Client: A leucine on one of the target's helices sits amid several antibody loops. The target is a ferredoxin from Actinomycetes: MKVTVDQDKCVSSGQCVLNASEVFDQRDEDGVVVLLESEPGPDQIDNARRAAAACPALAIEIQD
The starting antibody Fv is: VH: QVQLVQSGAEVKKPGSSVKVSCKASGYTFTSHLINWVRQAPGQGLEWMGWISPYSGETYYNPKFKGRVTITADKSTSTAYMELSSLRSEDTAVYYCARNGYDNALDYWGQGTTVTVSS VL: DIVMTQSPDSLAVSLGERATINCRSSQSLLSSTSSKLLEWYQQKPGQPPKLLIYKASNRASGVPDRFSGSGSGTDFTLTISSLQAEDVAVYYCFHQYNGLATFGGGTKVEIK

The predicted pose of the binder on its target:
Amino acid sequence: MKVTVDQDKCVSSGQCVLNASEVFDQRDEDGVVVLLESEPGPDQIDNARRAAAACPALAIEIQD
Amino acid sequence: QVQLVQSGAEVKKPGSSVKVSCKASGYTFTSHLINWVRQAPGQGLEWMGWISPYSGETYYNPKFKGRVTITADKSTSTAYMELSSLRSEDTAVYYCARNGYDNALDYWGQGTTVTVSS
Amino acid sequence: DIVMTQSPDSLAVSLGERATINCRSSQSLLSSTSSKLLEWYQQKPGQPPKLLIYKASNRASGVPDRFSGSGSGTDFTLTISSLQAEDVAVYYCFHQYNGLATFGGGTKVEIK
């Protein structure tokens, strides 16, 4: 699995960090998503998919 | 003026279901998760689950698996929580609360008292 | 599963004195990101909970500066530097992790 983020689309909702805090972070100054791990391990796949599904503005893309 | 306004108190019999509503106003409904939290008399707060009104994605506390269903209606900006197979232990105040941009539960509904008794 | 344990269960403090409430995670939080998903809520009788502290240490809007939060990893603290009569309430810590969320058991604060 590969994960990418589009920081320009991010609406700073925080939902990605909530769902996958080992894969995503937010910048303190504006809440924009930061990718911590582009190839998450097996134990984080479901968390990353849930983050992408829940996130408004479609800022997260998953490639299998 | 973010507001979450919940439906009124309910008295239910064991084995029935209850559906509580939470109408949101003053913000973009689809941009924030809605959580459901309950509190039995004299007890602490218990998280039940959330919904993304954007996608319809839900996530539940495993304690309630199979008994709780959370839904949202974008056209009315309203979230719902349905709890089935009610028992006396389900007597509680049920709150809705939204996730703010920092994931904190920044706005809460007024609470809905559900009493389960024969 | 992560369990959030608060201590003490209840606390009696004289007006103007310091109140300290602890919240401990049953497991070490995996990153600084996950430890920042820690909040404190105040609940007065007959009212819904109210957000006090988010990101472990940030005061919510309108919260007096006598309230402060600190900690990281497994151990978090809410401090009321000078207890006021209106601070009598139950206080809850709250943690979110990988979509799940858990409240601590609560700490009742009373005037001695």
């Amino acid at each position: 699995m590969k994960v990418t983020v589009d920081q320009d689309k991010c609406v700073s909702s925080g939902q990605c960090v909530l769902n996958a805090s080992e894969v995503f972070d937010q910048r303190d100054e504006d809440g924009v998503v930061v990718l911590l791990e582009s190839e998450p391990g097996p134990d984080q796949i479901d968390n990353a998919r849930r983050a992408a599904a829940a996130c408004p503005a479609l800022a997260i893309e998953i490639q299998d | 003026q973010v507001q979450l306004v919940q439906s009124g108190a309910e008295v239910k019999k064991p084995g029935s279901s209850v559906k509580v509503s939470c109408k949101a106003s003053g913000y973009t409904f689809t941009s924030h998760l809605i959580n459901w939290v309950r509190q039995a008399p004299g007890q602490g707060l218990e998280w039940m689950g959330w919904i993304s009104p954007y996608s319809g994605e839900t996530y539940y506390n495993p304690k309630f698996k199979g008994r709780v269903t959370i839904t949202a209606d974008k056209s009315t900006s309203t979230a719902y929580m349905e709890l089935s197979s009610l028992r006396s232990e389900d007597t509680a105040v049920y709150y809705c609360a939204r996730n703010g941009y920092d994931n904190a539960l920044d706005y809460w509904g007024q609470g809905t008292t559900v009493t389960v008794s024969s | 599963d992560i369990v959030m344990t608060q201590s003490p269960d209840s606390l009696a403090v004289s007006l103007g004195e310091r109140a300290t409430i602890n919240c401990r995670s049953s497991q070490s939080l995996l990153s600084s990101t996950s430890s920042k998903l820690l909040e404190w809520y105040q609940q007065k009788p007959g009212q819904p909970p109210k957000l006090l502290i988010y990101k472990a240490s940030n005061r919510a809007s309108g919260v007096p500066d006598r309230f402060s939060g600190s900690g990281s990893g497994t151990d978090f603290t809410l401090t009321i530097s000078s207890l006021q009569a209106e601070d009598v309430a139950v206080y809850y810590c709250f943690h979110q992790y990988n979509g799940l969320a858990t409240f601590g058991g609560g700490t009742k604060v009373e005037i001695k």
How does it hold that leucine?

Consultant: Heavy-chain L33, W50 and N103 and light-chain Q96 pack around it, at target L18. Numbering is sequential along each chain, and residues without a chain label are the target's. All structures and binding effects here come from computation, not measurement.

Client: Before I order heavy-chain T30S + light-chain T33P, does it hurt binding?

Consultant: No, it's predicted to be essentially neutral. Heavy-chain position 30 only grazes P56 either way. The proline gives up threonine's packing and hydrogen bond at D25, and light-chain K36 loses its salt bridge to D28, so these contacts seem dispensable here. The baseline stays.

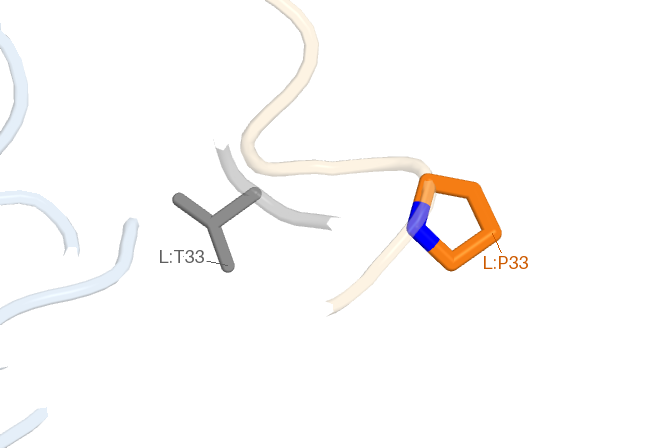
Light-chain T33P, with the old binder laid onto the new pose, shows the old side chain in gray and the new in orange, with no target residue (blue elsewhere) near enough to draw. These views use one predicted model apiece and draw its polar contacts as dashes; the description keeps to bonds found in a majority of the models.

Client: After heavy-chain Y59I + light-chain N98G, does it attach better?

Consultant: No, it's predicted to attach less well, with no reliable placement. The tyrosine lies against R50, and the asparagine against N47 while its backbone bonds to L18 and R50. Glycine may loosen that loop, but either mutation could be responsible.

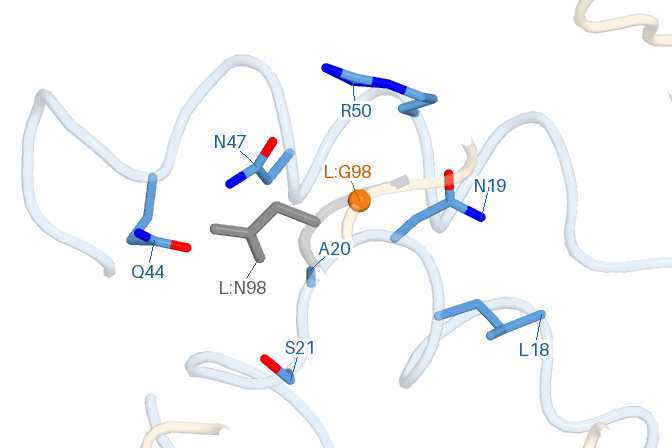
Light-chain N98G is shown with L18, N47 and R50.

Client: Say whether heavy-chain N99V + N103F hurts or helps.

Consultant: It hurts in the prediction, leaving the pose uncertain. Heavy-chain N99 only brushes L18, but heavy-chain N103 hydrogen-bonds to the G14 backbone, where a phenyl ring may not fit.

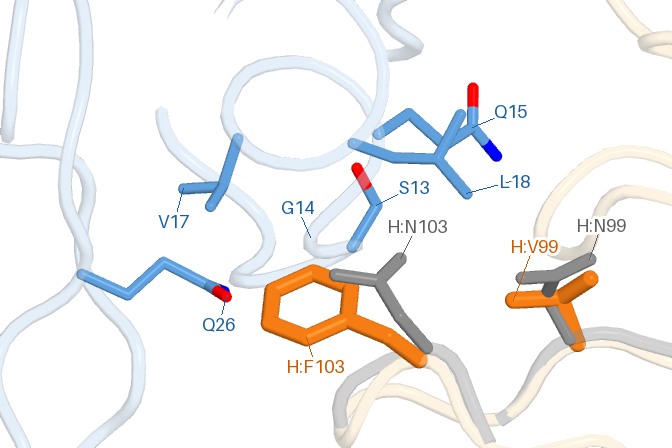
Heavy-chain N99V + N103F, laid onto the earlier pose, is shown with G14 and L18.

Client: I'm worried heavy-chain W50L + N103Y might wreck binding. Should I be?

Consultant: Yes, binding is predicted to worsen, and no dependable pose emerges. Leucine probably cannot match tryptophan's coverage of L18, N19 and R50, while another ring may crowd G14.

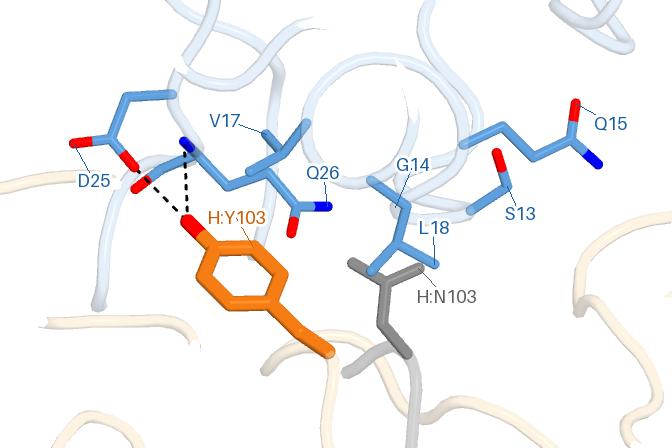
Heavy-chain N103Y is shown with G14, V17 and L18.

Client: Summarise the consequence of heavy-chain Y59F + light-chain L37V.

Consultant: Reduced predicted binding, without a trustworthy pose. One mutation removes a hydroxyl near R50, and the other shortens the side chain resting on V17. Their effects cannot be separated.

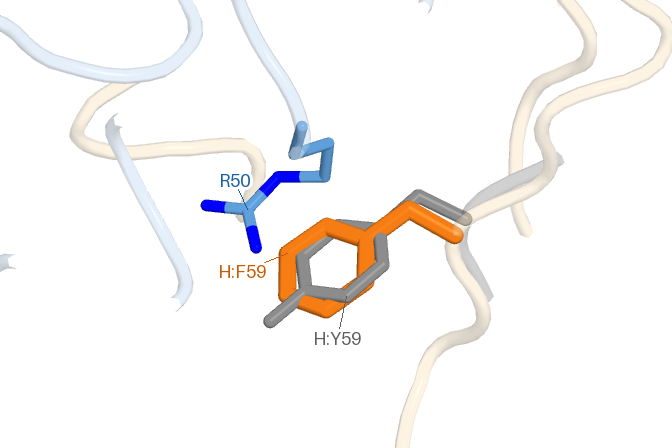
Heavy-chain Y59F is shown with R50.

Client: If I order heavy-chain W50S + light-chain T33Q, does binding suffer?

Consultant: Yes, it's expected to, and the placement is unclear. The threonine's contacts with S21 and D25 seem expendable from the first trial, so I suspect losing the large ring over L18, though glutamine could contribute.

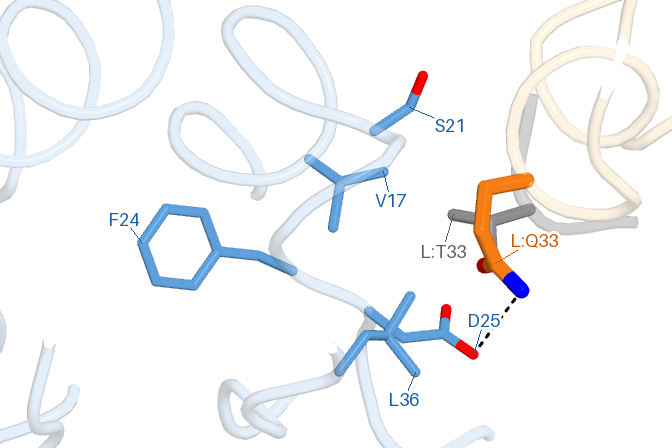
Light-chain T33Q is shown with S21 and D25.

Client: Does heavy-chain L33G + Y59S attach better?

Consultant: No, less well in the model, which settles on no convincing pose. Both mutations strip away packing surface, the leucine's against Q15 and L18 and the tyrosine's against R50. The starting design remains the baseline.

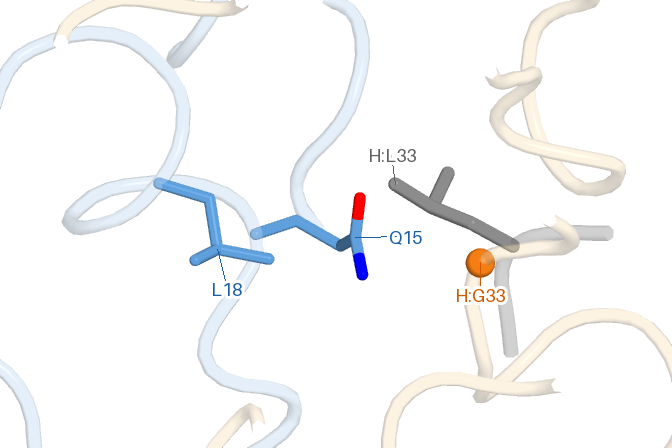
Heavy-chain L33G is shown with Q15 and L18.

Client: Does heavy-chain Y54G + light-chain S34I hurt or help?

Consultant: It's predicted to help greatly, and becomes the baseline. The tyrosine packs on C55 and P56, whereas glycine just skims P56. The isoleucine, like the serine, hardly reaches S21. Elsewhere, heavy-chain S55 gains packing on A54, heavy-chain Y101 bonds to Q26 and light-chain N98 to N47, while heavy-chain S31 loses its Q15 bond and heavy-chain L33 its L18 packing. Removing the ring may let the antibody reseat, but neither mutation is tested alone.

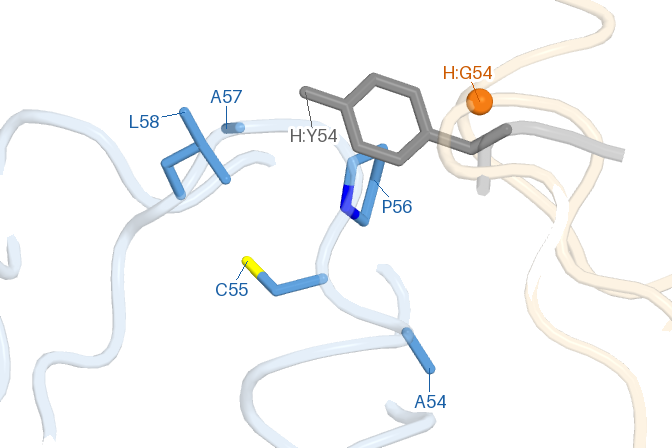
Heavy-chain Y54G is shown with C55 and P56.

Client: Should I worry about heavy-chain S55T + E57Y?

Consultant: No, it should enhance predicted binding, and both mutations carry forward. Threonine keeps serine's packing on A54 but drops its bond to the A53 backbone. Tyrosine covers A53 and A54, as glutamate does, and also reaches R50. A ring plausibly suits those alanines and arginine's long stem better than a carboxylate.

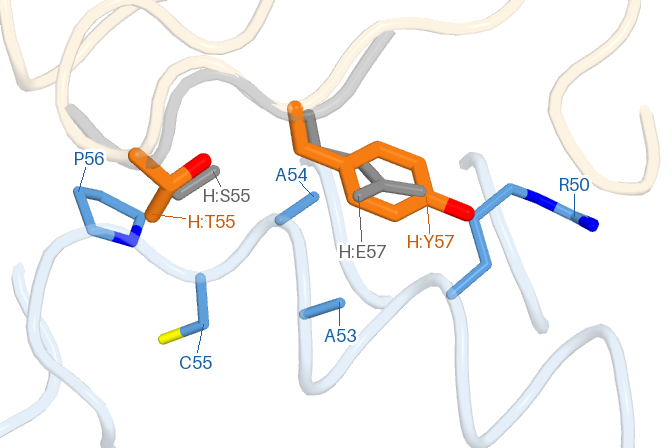
Heavy-chain S55T + E57Y is shown with R50, A53 and A54.

Client: What is the consequence of heavy-chain Y59W + N99R?

Consultant: Sharply reduced predicted binding. Tryptophan still packs on R50 but lacks the hydrogen bond that tyrosine makes in this baseline. Arginine presses on L18, which asparagine only brushes, possibly burying a charge against a nonpolar surface.

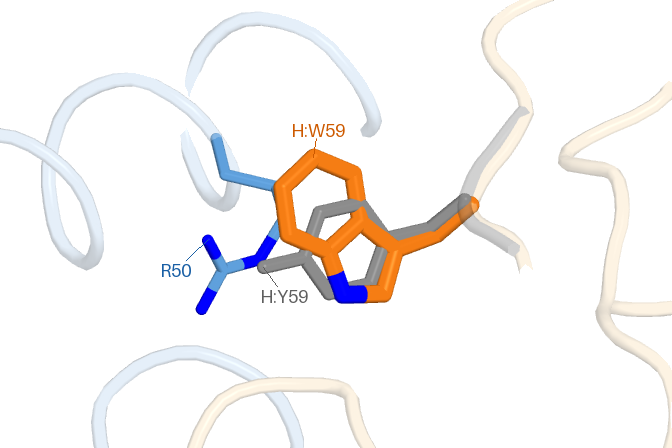
Heavy-chain Y59W is shown with R50.

Client: Before heavy-chain S31Q + S52K goes on the order sheet, does it hurt?

Consultant: Yes, modelled binding suffers badly. Heavy-chain position 31 gains a backbone bond to Q15, but lysine loses serine's bond to the A54 backbone, and heavy-chain T55 and Y57 come off A54. The long side chain may wedge this patch open.

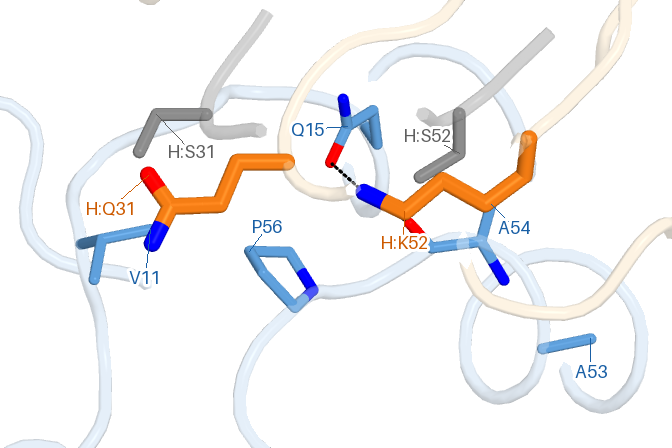
Heavy-chain S31Q + S52K is shown with Q15, A53 and A54.

Client: Does it attach better after heavy-chain S31H + D102Y?

Consultant: Yes, it's predicted to, and this becomes the baseline. Histidine packs on V11, which serine hardly reaches. The aspartate has no lasting contact, whereas tyrosine packs on Q26 and D28 and hydrogen-bonds to the backbone of R27 and D28. Removing a negative charge near the acidic D28 to D30 loop may also help, though the mutations share the credit.

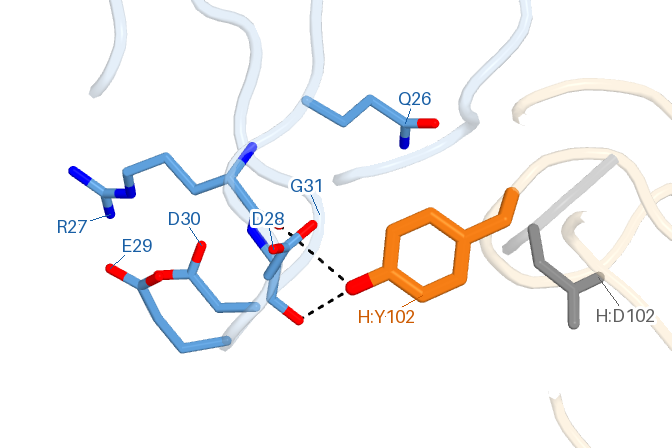
Heavy-chain D102Y is shown with Q26, R27 and D28.

Client: Say whether light-chain I34P + K55R hurts or helps.

Consultant: Neither, by prediction, so the baseline stands. Neither isoleucine nor proline holds the target, and arginine preserves lysine's salt bridge to D28. Either positive side chain seems adequate.

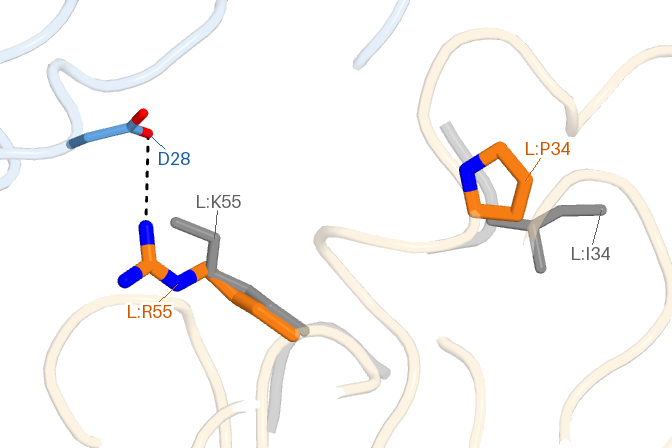
Light-chain I34P + K55R is shown with D28.

Client: Might heavy-chain W50H + Y102W wreck binding?

Consultant: Yes, it's predicted to worsen severely. Histidine only grazes L18, abandoning tryptophan's packing on L18, N19 and A54, and heavy-chain Y59 loses its R50 bond. The new tryptophan spreads over Q26, R27, D28 and G31 but lacks tyrosine's bonds to the backbone. Either loss could matter.

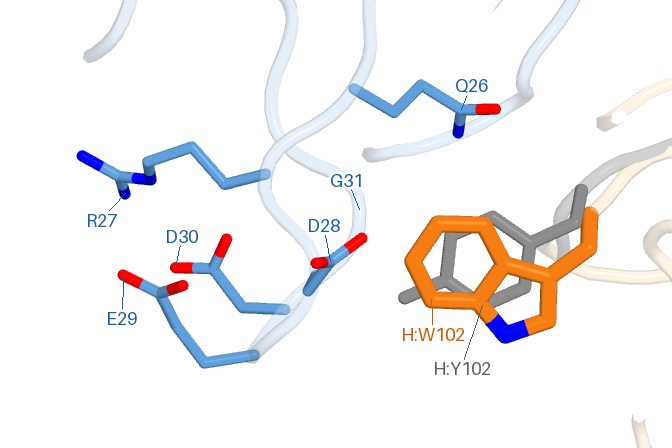
Heavy-chain Y102W is shown with Q26, R27, D28 and G31.

Client: Summarise the effect of heavy-chain N103A + light-chain T33S.

Consultant: Essentially unaltered predicted binding. Alanine loses the G14 hydrogen bond, while serine gains one to the S21 backbone, which threonine only skims. Heavy-chain Y102 trades its R27 and D28 bonds for contacts with V17 and D25. Gains may offset losses, and the baseline stays.

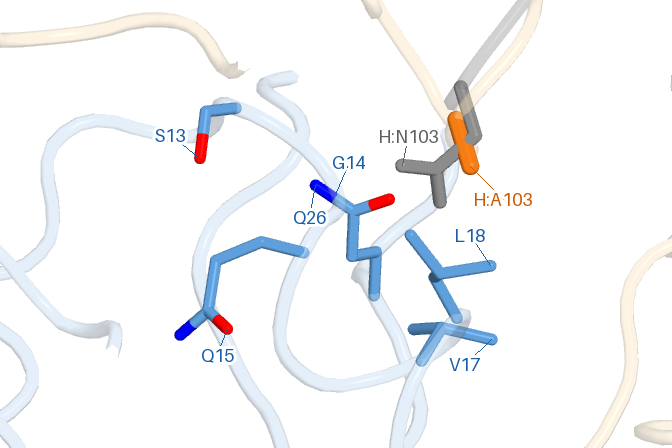
Heavy-chain N103A is shown with S13, G14 and L18.

Client: If I order heavy-chain N103A + light-chain A56V, does that hurt?

Consultant: No, it's computed as about neutral and isn't kept. Light-chain position 56 makes no steady contact either way. The new alanine packs on G14 and L18 and bonds backbone to backbone with S13. With the earlier rings, this suggests small size matters more here than asparagine's hydrogen bond.

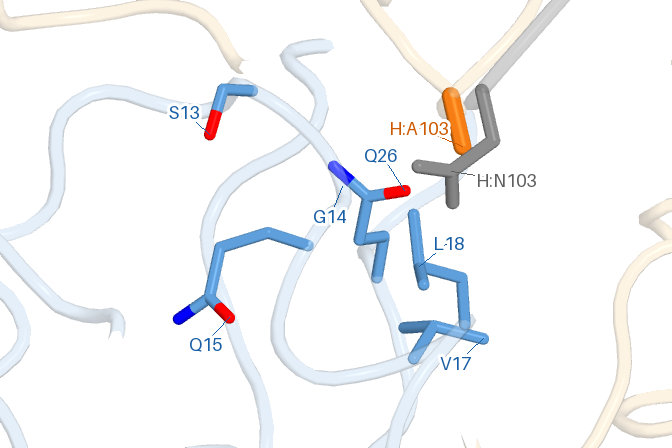
Heavy-chain N103A is shown with G14, L18 and Q26.

Client: Does light-chain L30R + G99H attach better?

Consultant: No, far less well in the prediction. Arginine just reaches E22, where leucine has no steady contact. Histidine keeps glycine's backbone bond to L18 and engages R50, but hydrogen bonds from heavy-chain Y59 to R50 and light-chain N98 to N47 vanish, as does heavy-chain T55's packing on A54. The added bulk may displace its neighbours.

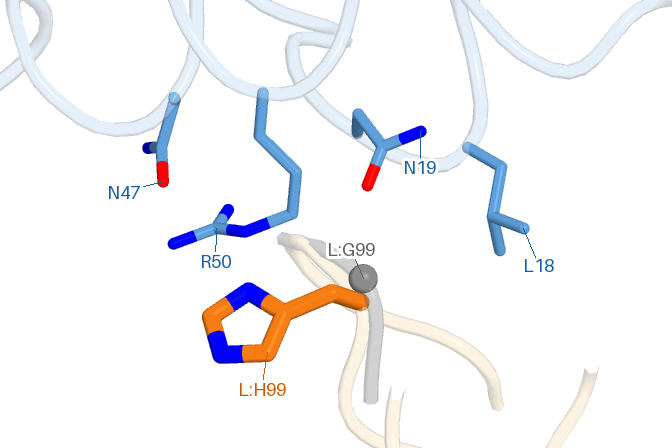
Light-chain G99H is shown with L18, N47 and R50.

Client: Which design is best overall?

Consultant: The one with heavy-chain S31H + Y54G + S55T + E57Y + D102Y and light-chain S34I. It's predicted to bind far better than the start, with a confidently modelled interface: VH: QVQLVQSGAEVKKPGSSVKVSCKASGYTFTHHLINWVRQAPGQGLEWMGWISPGTGYTYYNPKFKGRVTITADKSTSTAYMELSSLRSEDTAVYYCARNGYYNALDYWGQGTTVTVSS VL: DIVMTQSPDSLAVSLGERATINCRSSQSLLSSTISKLLEWYQQKPGQPPKLLIYKASNRASGVPDRFSGSGSGTDFTLTISSLQAEDVAVYYCFHQYNGLATFGGGTKVEIK

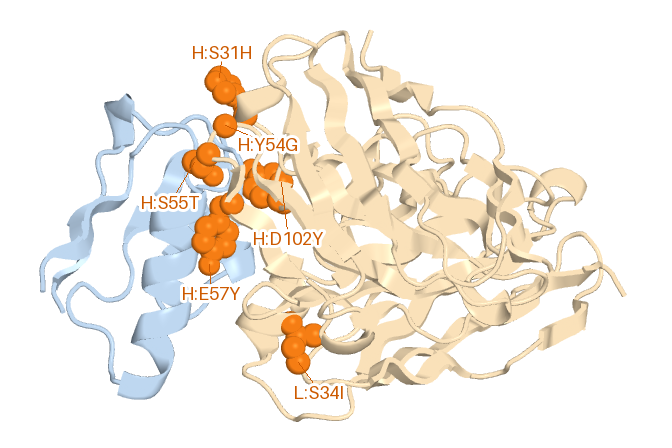
The final complex shows the target in pale blue, the binder in pale orange and the mutated side chains as orange spheres.

Client: So what does this target want?

Consultant: The predictions favor enclosing L18 with heavy-chain W50, light-chain Q96 and the backbone of light-chain N98 and G99, with light-chain L37 on V17. Along R50, A53 and A54, they favor tyrosines at heavy-chain 57 and 59 and small residues at heavy-chain 52, 54 and 55. The acidic stretch from D25 suits heavy-chain Y102 and positive side chains at light-chain 36 and 55, while heavy-chain H31 covers V11.

They argue against shrinking heavy-chain W50, replacing heavy-chain Y59, or adding bulk at heavy-chain 52, 99 and 103 or light-chain 99. Because every trial pairs mutations, these preferences for single positions remain inferences.